Interviewer: The target is a cysteine-rich CPCC domain-containing protein from Methylorubrum, possibly just one domain of it: MDTDSSRADHSCPCCRCLTLDERGRFEIGPVCFWEDDGQDDRDADIVRGGPNRGLSLTEARRNYATCGAADPIDLPHVRPPTASER

The starting binder is a nanobody: EVQLVESGGGLVQPGGSLRLSCVGSGRFSDFNVAGWYRQAPGQEPEFLARIIPLIPPAYADSVKGRFTISRDLAKSTVYLQMDYLKPEDTAVYYCNANRFGGRRSAWGQGTQVTVSS

Predicted complex (target, then binder):
Amino acid sequence: MDTDSSRADHSCPCCRCLTLDERGRFEIGPVCFWEDDGQDDRDADIVRGGPNRGLSLTEARRNYATCGAADPIDLPHVRPPTASER
Amino acid sequence: EVQLVESGGGLVQPGGSLRLSCVGSGRFSDFNVAGWYRQAPGQEPEFLARIIPLIPPAYADSVKGRFTISRDLAKSTVYLQMDYLKPEDTAVYYCNANRFGGRRSAWGQGTQVTVSS
Repeated sequence: MDTDSSRADHSCPCCRCLTLDERGRFEIGPVCFWEDDGQDDRDADIVRGGPNRGLSLTEARRNYATCGAADPIDLPHVRPPTASER
Repeated sequence: EVQLVESGGGLVQPGGSLRLSCVGSGRFSDFNVAGWYRQAPGQEPEFLARIIPLIPPAYADSVKGRFTISRDLAKSTVYLQMDYLKPEDTAVYYCNANRFGGRRSAWGQGTQVTVSS
């Protein structure tokens, strides 16, 4: 496990945890399970209809705050952030 | 370390079908999330489909009903069945895999799909 838990360089736009190696590369963060399609504050209200289904980033942020996942359907797969991810 | 190799691309007429394969080497069984993406020249990459254990696969609206993602864990392979192909489906198709709690993703080199009469 050379670098798996050592660090990620970027924050996930949904949960703000340091779980991404790069922005906009379709990485799936383990904390909230949002797939990073490159959305951020500027286009947070847009529903793209892609990997995050019918969710906007704004809605995913609300879901994370409420239940702990970007989409409640992903709850079986998420985990709490580690100290280094906060 | 996981390597992914896509295959199954080619030239097909509109209305036709293709099945893409993505074969993983190494510890592919540790990869719980797989997806298919495509990129046409001059376009942003486009998500197509994602498969995750325990929940239904996700599809982009543009391909829902025409494309089907599946996997065969014994063969370390993820498939994309593409039906009713249109000229707009012309692109290089990439597979991607993610593992829980680990390194983010592995990407294949891509396979060209061309839909043309």

Where do they meet?

Designer: Along target strands bearing F26, I28, F33 and E35, with nearby loops and a helix carrying I73. Numbering runs sequentially along each chain, without an antibody scheme. All structures and binding effects here are computed, not measured.

Interviewer: Does I52→F, in the binder's CDR2, improve recognition?

Designer: No, predicted recognition worsens. The isoleucine rests against target F33 and H77, whereas the phenylalanine lies against target R53, and binder F100 also loses target F33. The rigid ring may fit that spot poorly. The starting design remains the running best.

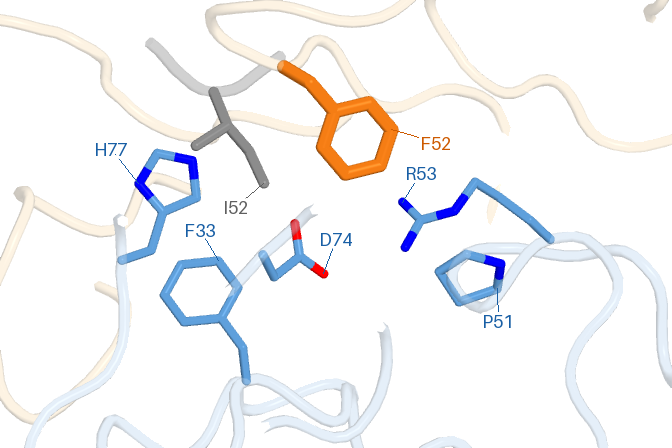
I52→F near target F33, R53 and H77, with the old side chain gray, the new one orange and target residues blue. In every panel, a dashed line is a polar contact in that particular model; the text goes by what most predictions agree on, which may be fewer bonds.

Interviewer: I'm worried I55→Y, also in CDR2, might wreck binding. Should I be?

Designer: No, it is predicted to enhance it. Isoleucine touches only target I73. Tyrosine keeps that contact, hydrogen-bonds to the same residue's backbone and reaches target H77, though the contacts alone cannot say what drives the gain. This becomes the running best.

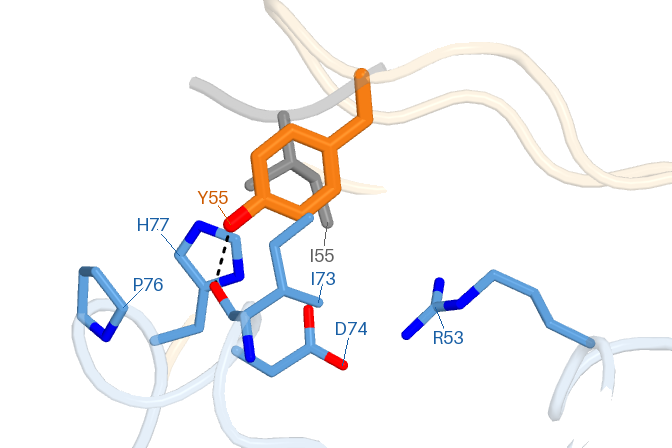
I55→Y beside target I73, D74 and H77.

Interviewer: Which way does binding move with I52→M/N98→Y/S105→N, spanning CDR2 and CDR3?

Designer: Upward, in the prediction. Methionine keeps the isoleucine's contact with target F33. Binder N98 only grazes target E27, while tyrosine settles on the hydrophobic target pair I28 and F33. Binder S105 hydrogen-bonds to target E27; asparagine leans on that residue and bonds to the target's I28 backbone. No single swap can take the credit, and all three enter the running best.

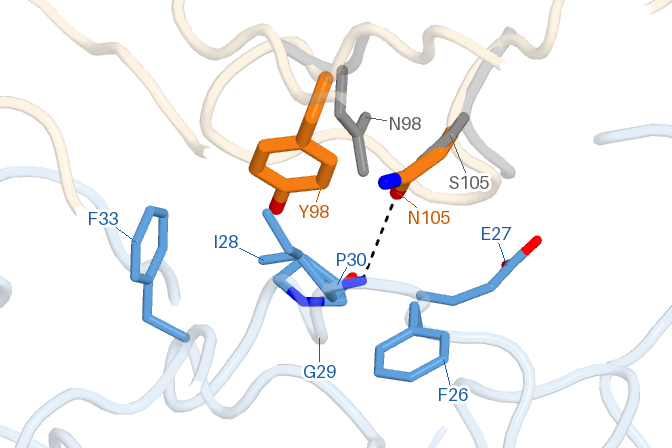
N98→Y and S105→N beside target E27, I28 and F33.

Interviewer: Does R104→K, in CDR3, improve recognition?

Designer: No, predicted recognition is about the same. Lysine lacks arginine's hydrogen bond to the target's S6 backbone but keeps the packing and salt bridge with target D21, suggesting either positive side chain serves. The running best keeps arginine.

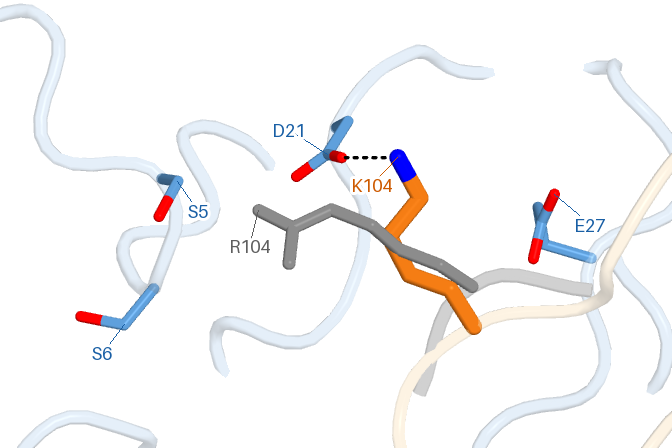
R104→K near target S6 and D21.

Interviewer: Should I worry about Y98→L?

Designer: Yes, binding is predicted to worsen sharply. Tyrosine spans target I28 and F33, but leucine reaches only I28, and binder G101 loses its backbone hydrogen bond to target R79. Being hydrophobic seems insufficient without the ring's reach. Tyrosine stays.

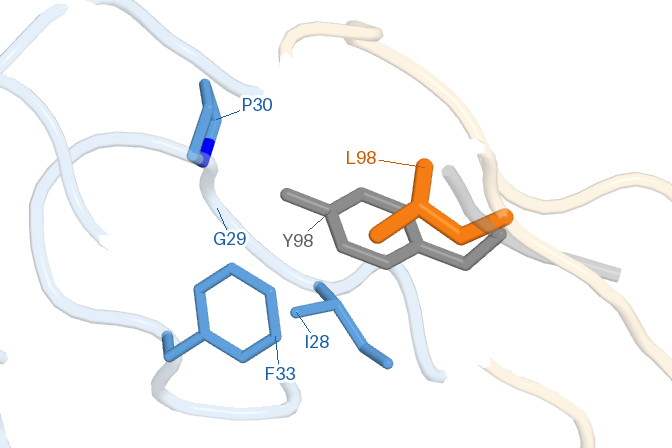
Y98→L beside target I28 and F33.

Interviewer: What is the direction for G101→K, in CDR3?

Designer: Downward: modelled binding deteriorates. Lysine keeps glycine's backbone bond to target R79 and adds contacts along target H77, V78 and R79. However, binder R103 and R104 both release the target's S6 backbone. A side chain here may disturb the loop, and glycine stays.

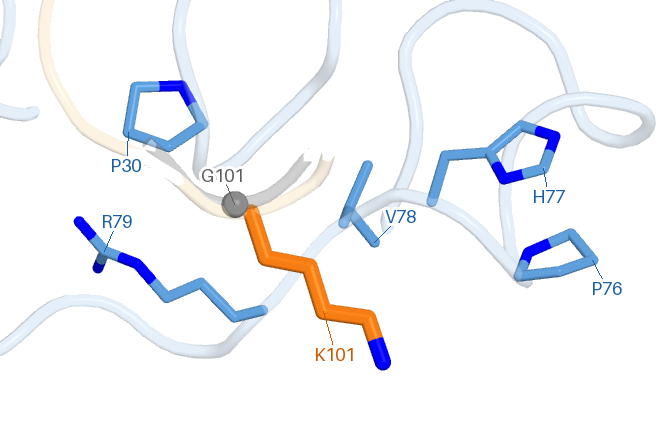
G101→K alongside target H77, V78 and R79.

Interviewer: Does Y55→L give better recognition?

Designer: No, it is essentially unchanged in the model. Leucine retains the packing on target I73 but gives up tyrosine's hydrogen bonds to target I73, D74 and H77, while binder R104 gains a salt bridge to target D4. Those hydrogen bonds therefore look dispensable, and the contacts don't explain why leucine matches tyrosine when isoleucine falls short. The running best keeps tyrosine.

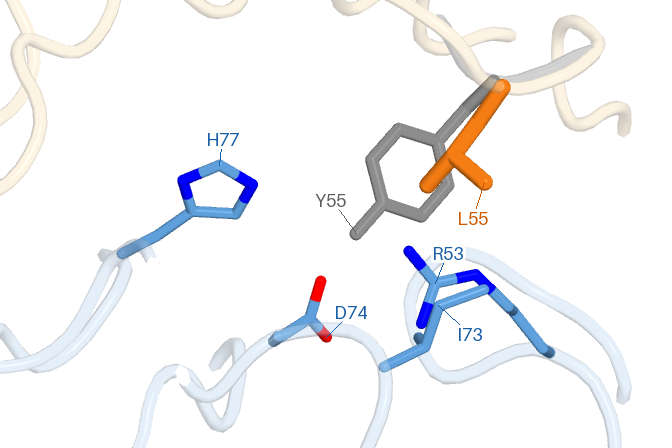
Y55→L near target I73, D74 and H77.

Interviewer: Could F100→I/G101→A/R103→G, all in CDR3, damage binding?

Designer: Yes, it is predicted to be far weaker. Binder F100 covers target F33 and H77, but isoleucine keeps only H77. Alanine loses glycine's bond to target R79. Replacing binder R103 removes contacts with target S6, A8 and T19, leaving just a brush with target P30. The blame cannot be apportioned, and none of these swaps is kept.

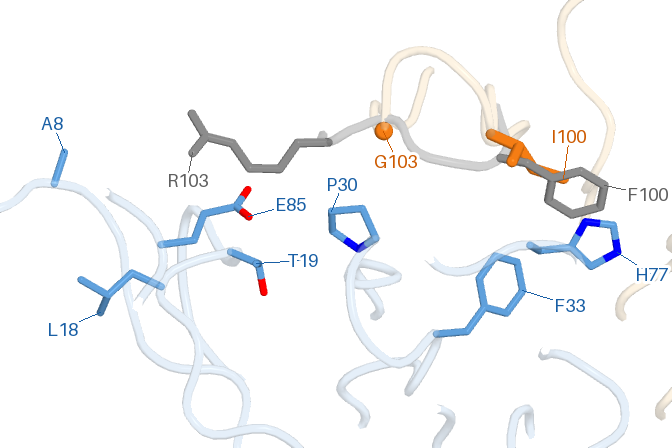
F100→I and R103→G near target A8, T19, P30, F33 and H77.

Interviewer: And the direction for G101→P?

Designer: Steeply downward, by prediction. The backbone bond to target R79 disappears, and proline scarcely meets target P30. The binder shifts, pulling its Y98 off target I28 and F33. Proline restricts the backbone and has no amide hydrogen to donate, either of which could upset this loop. Glycine remains.

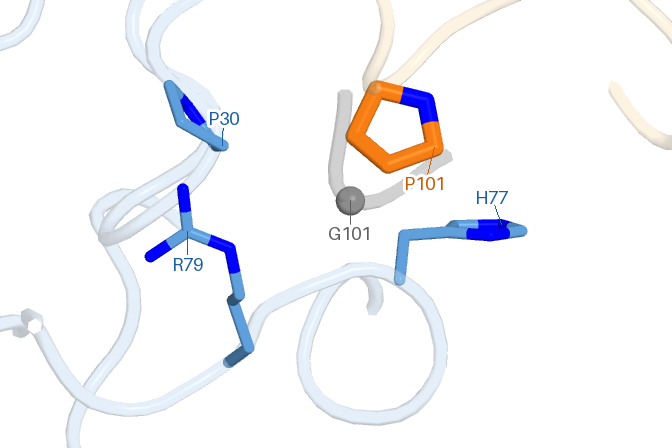
G101→P near target P30, H77 and R79.

Interviewer: Does V33→I/Y55→H/N105→Y, with a swap in each CDR, improve recognition?

Designer: No, computed recognition worsens. Isoleucine presses on target F33, which valine hardly reaches. Histidine keeps tyrosine's contact with target I73 and D74 and adds R53, but loses H77. Tyrosine at binder position 105 forfeits asparagine's hold on target E27 and I28. The whole binder also shifts, so the cause is uncertain. The running best is unchanged.

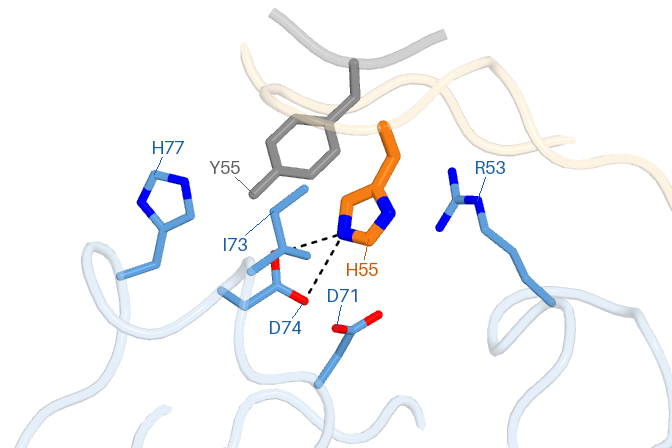
Y55→H among target R53, I73, D74 and H77.

Interviewer: Is Y98→R cause for concern?

Designer: Yes, a large loss of binding is predicted. Arginine forms a salt bridge with target E35 and a hydrogen bond to the target's F26 backbone, but abandons target I28 and F33. Binder M52 loses target F33 too. As with leucine, incomplete cover of this hydrophobic patch seems costly, so tyrosine stays.

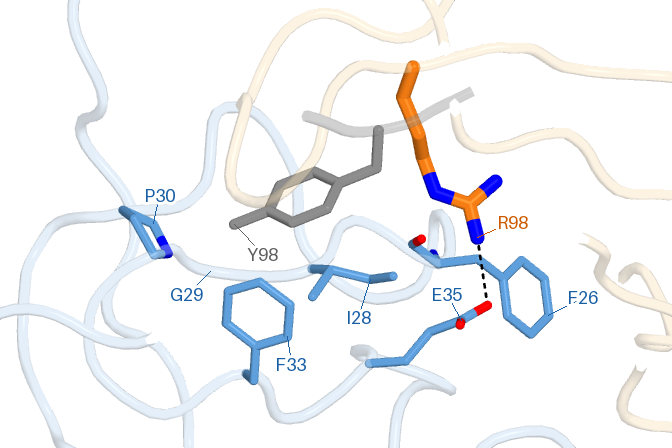
Y98→R near target F26, I28, F33 and E35.

Interviewer: Which way does A58→I, in CDR2, take binding?

Designer: Upward: modelled binding improves. In the running best, alanine has no lasting target contact. Isoleucine reaches target R53, plausibly lying against the nonpolar stretch of that side chain. Binder R103 gains target P30, although it and binder R104 lose their bonds to the target's S6 backbone. This variant is the new running best.

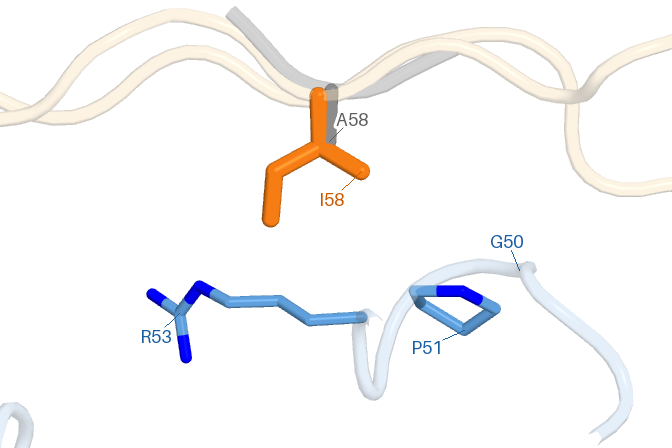
A58→I near target G50, P51 and R53.

Interviewer: Is the target better recognized with R104→Y?

Designer: No, predicted recognition is far worse. Arginine's salt bridge to target D21 goes, and tyrosine finds no stable partner. Binder N105 and W107 also lose hydrogen bonds to target E27. The positive charge probably anchors this stretch of CDR3, and arginine stays.

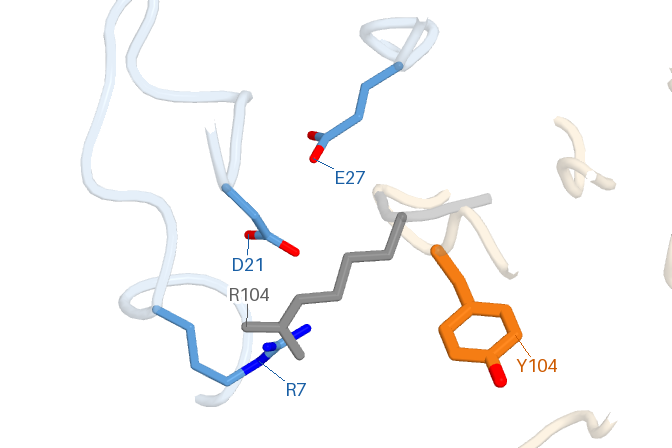
R104→Y near target D21 and E27.

Interviewer: Might N96→D, at the base of CDR3, harm binding?

Designer: Yes, severely, according to the model. Asparagine only skims target F26, and aspartate makes no persistent contact, so direct contacts explain little. Elsewhere, binder Y55 loses a hydrogen bond to target H77, and binder N105 one to target E27. A negative charge may be unwelcome near target E27 and E35, or may unsettle the loop. Asparagine stays.

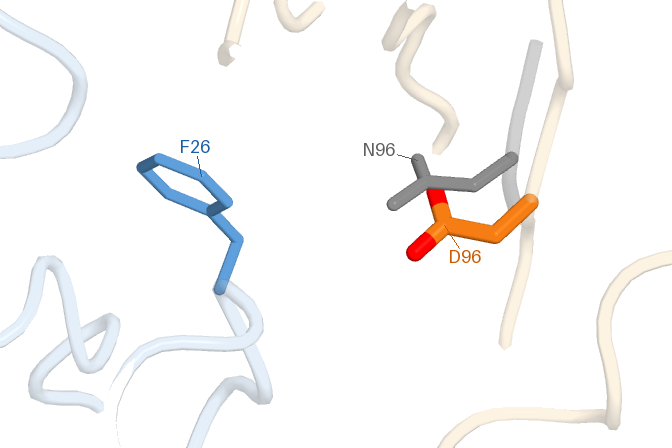
N96→D near target F26.

Interviewer: What direction does R104→K take now that the binder carries I58?

Designer: No real change is predicted. Both side chains lie against target D21 and form the salt bridge. Set beside the tyrosine result, that points to charge as the requirement. The running best retains arginine.

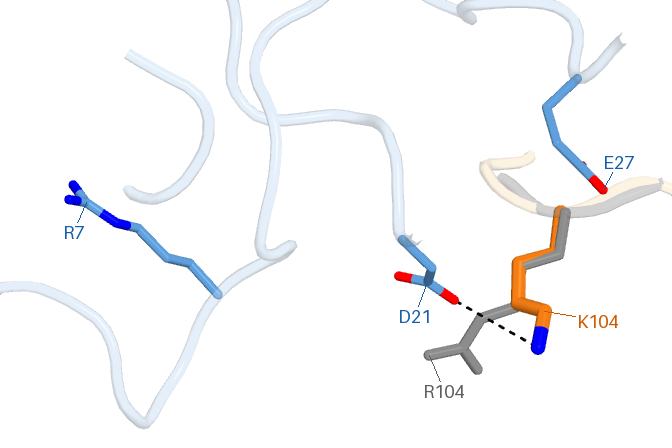
R104→K near target R7, D21 and E27.

Interviewer: Does G101→I improve recognition?

Designer: No, modelled recognition falls sharply. Glycine's bond to target R79 is lost, and isoleucine gains no firm contact. Binder Y98 also loses target F33, and binder R104 its salt bridge to target D21. Together with lysine and proline, this suggests the loop needs glycine's small size or backbone freedom. The swap is dropped.

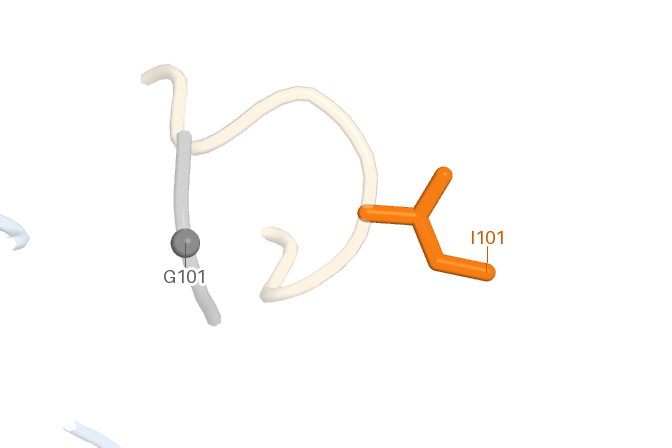
G101→I, with the old binder laid onto the new pose and no target residue close enough to be drawn.

Interviewer: Which design is best overall?

Designer: The one carrying I52→M/I55→Y/A58→I/N98→Y/S105→N. It is predicted to bind far better than the start, with a confidently modelled interface.

Its sequence is: EVQLVESGGGLVQPGGSLRLSCVGSGRFSDFNVAGWYRQAPGQEPEFLARIMPLYPPIYADSVKGRFTISRDLAKSTVYLQMDYLKPEDTAVYYCNAYRFGGRRNAWGQGTQVTVSS

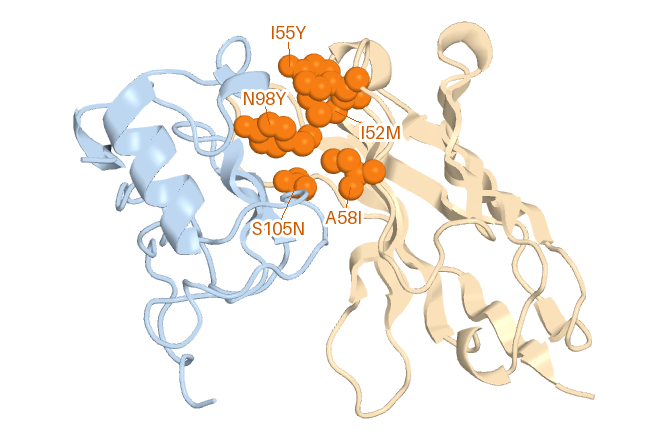
The whole final complex, with the target pale blue, the binder pale orange and side chains that differ from the start as orange spheres.

Interviewer: So what does this target want from a binder?

Designer: The predictions favor covering target I28 and F33 with tyrosine at binder position 98, with binder M52 and F100 also meeting F33. They favor glycine at binder position 101, whose backbone bonds to target R79, and arginine or lysine at 104, facing target D21. In CDR2, tyrosine or leucine at 55 suits target I73, and isoleucine at 58 suits target R53.

Other modelled contacts are not tested individually. Binder Y37, P45, F47 and W107 surround target F26, binder R50 pairs with target E35, binder R103 pairs with target D9 and D21, and binder N105 holds target E27 and I28.

On the binder, the predictions argue against phenylalanine at 52, aspartate at 96, leucine or arginine at 98, tyrosine at 104, and every replacement tried for G101. They favor keeping the hydrophobic patch covered and CDR3 undisturbed, even when a swap offers new contacts of its own.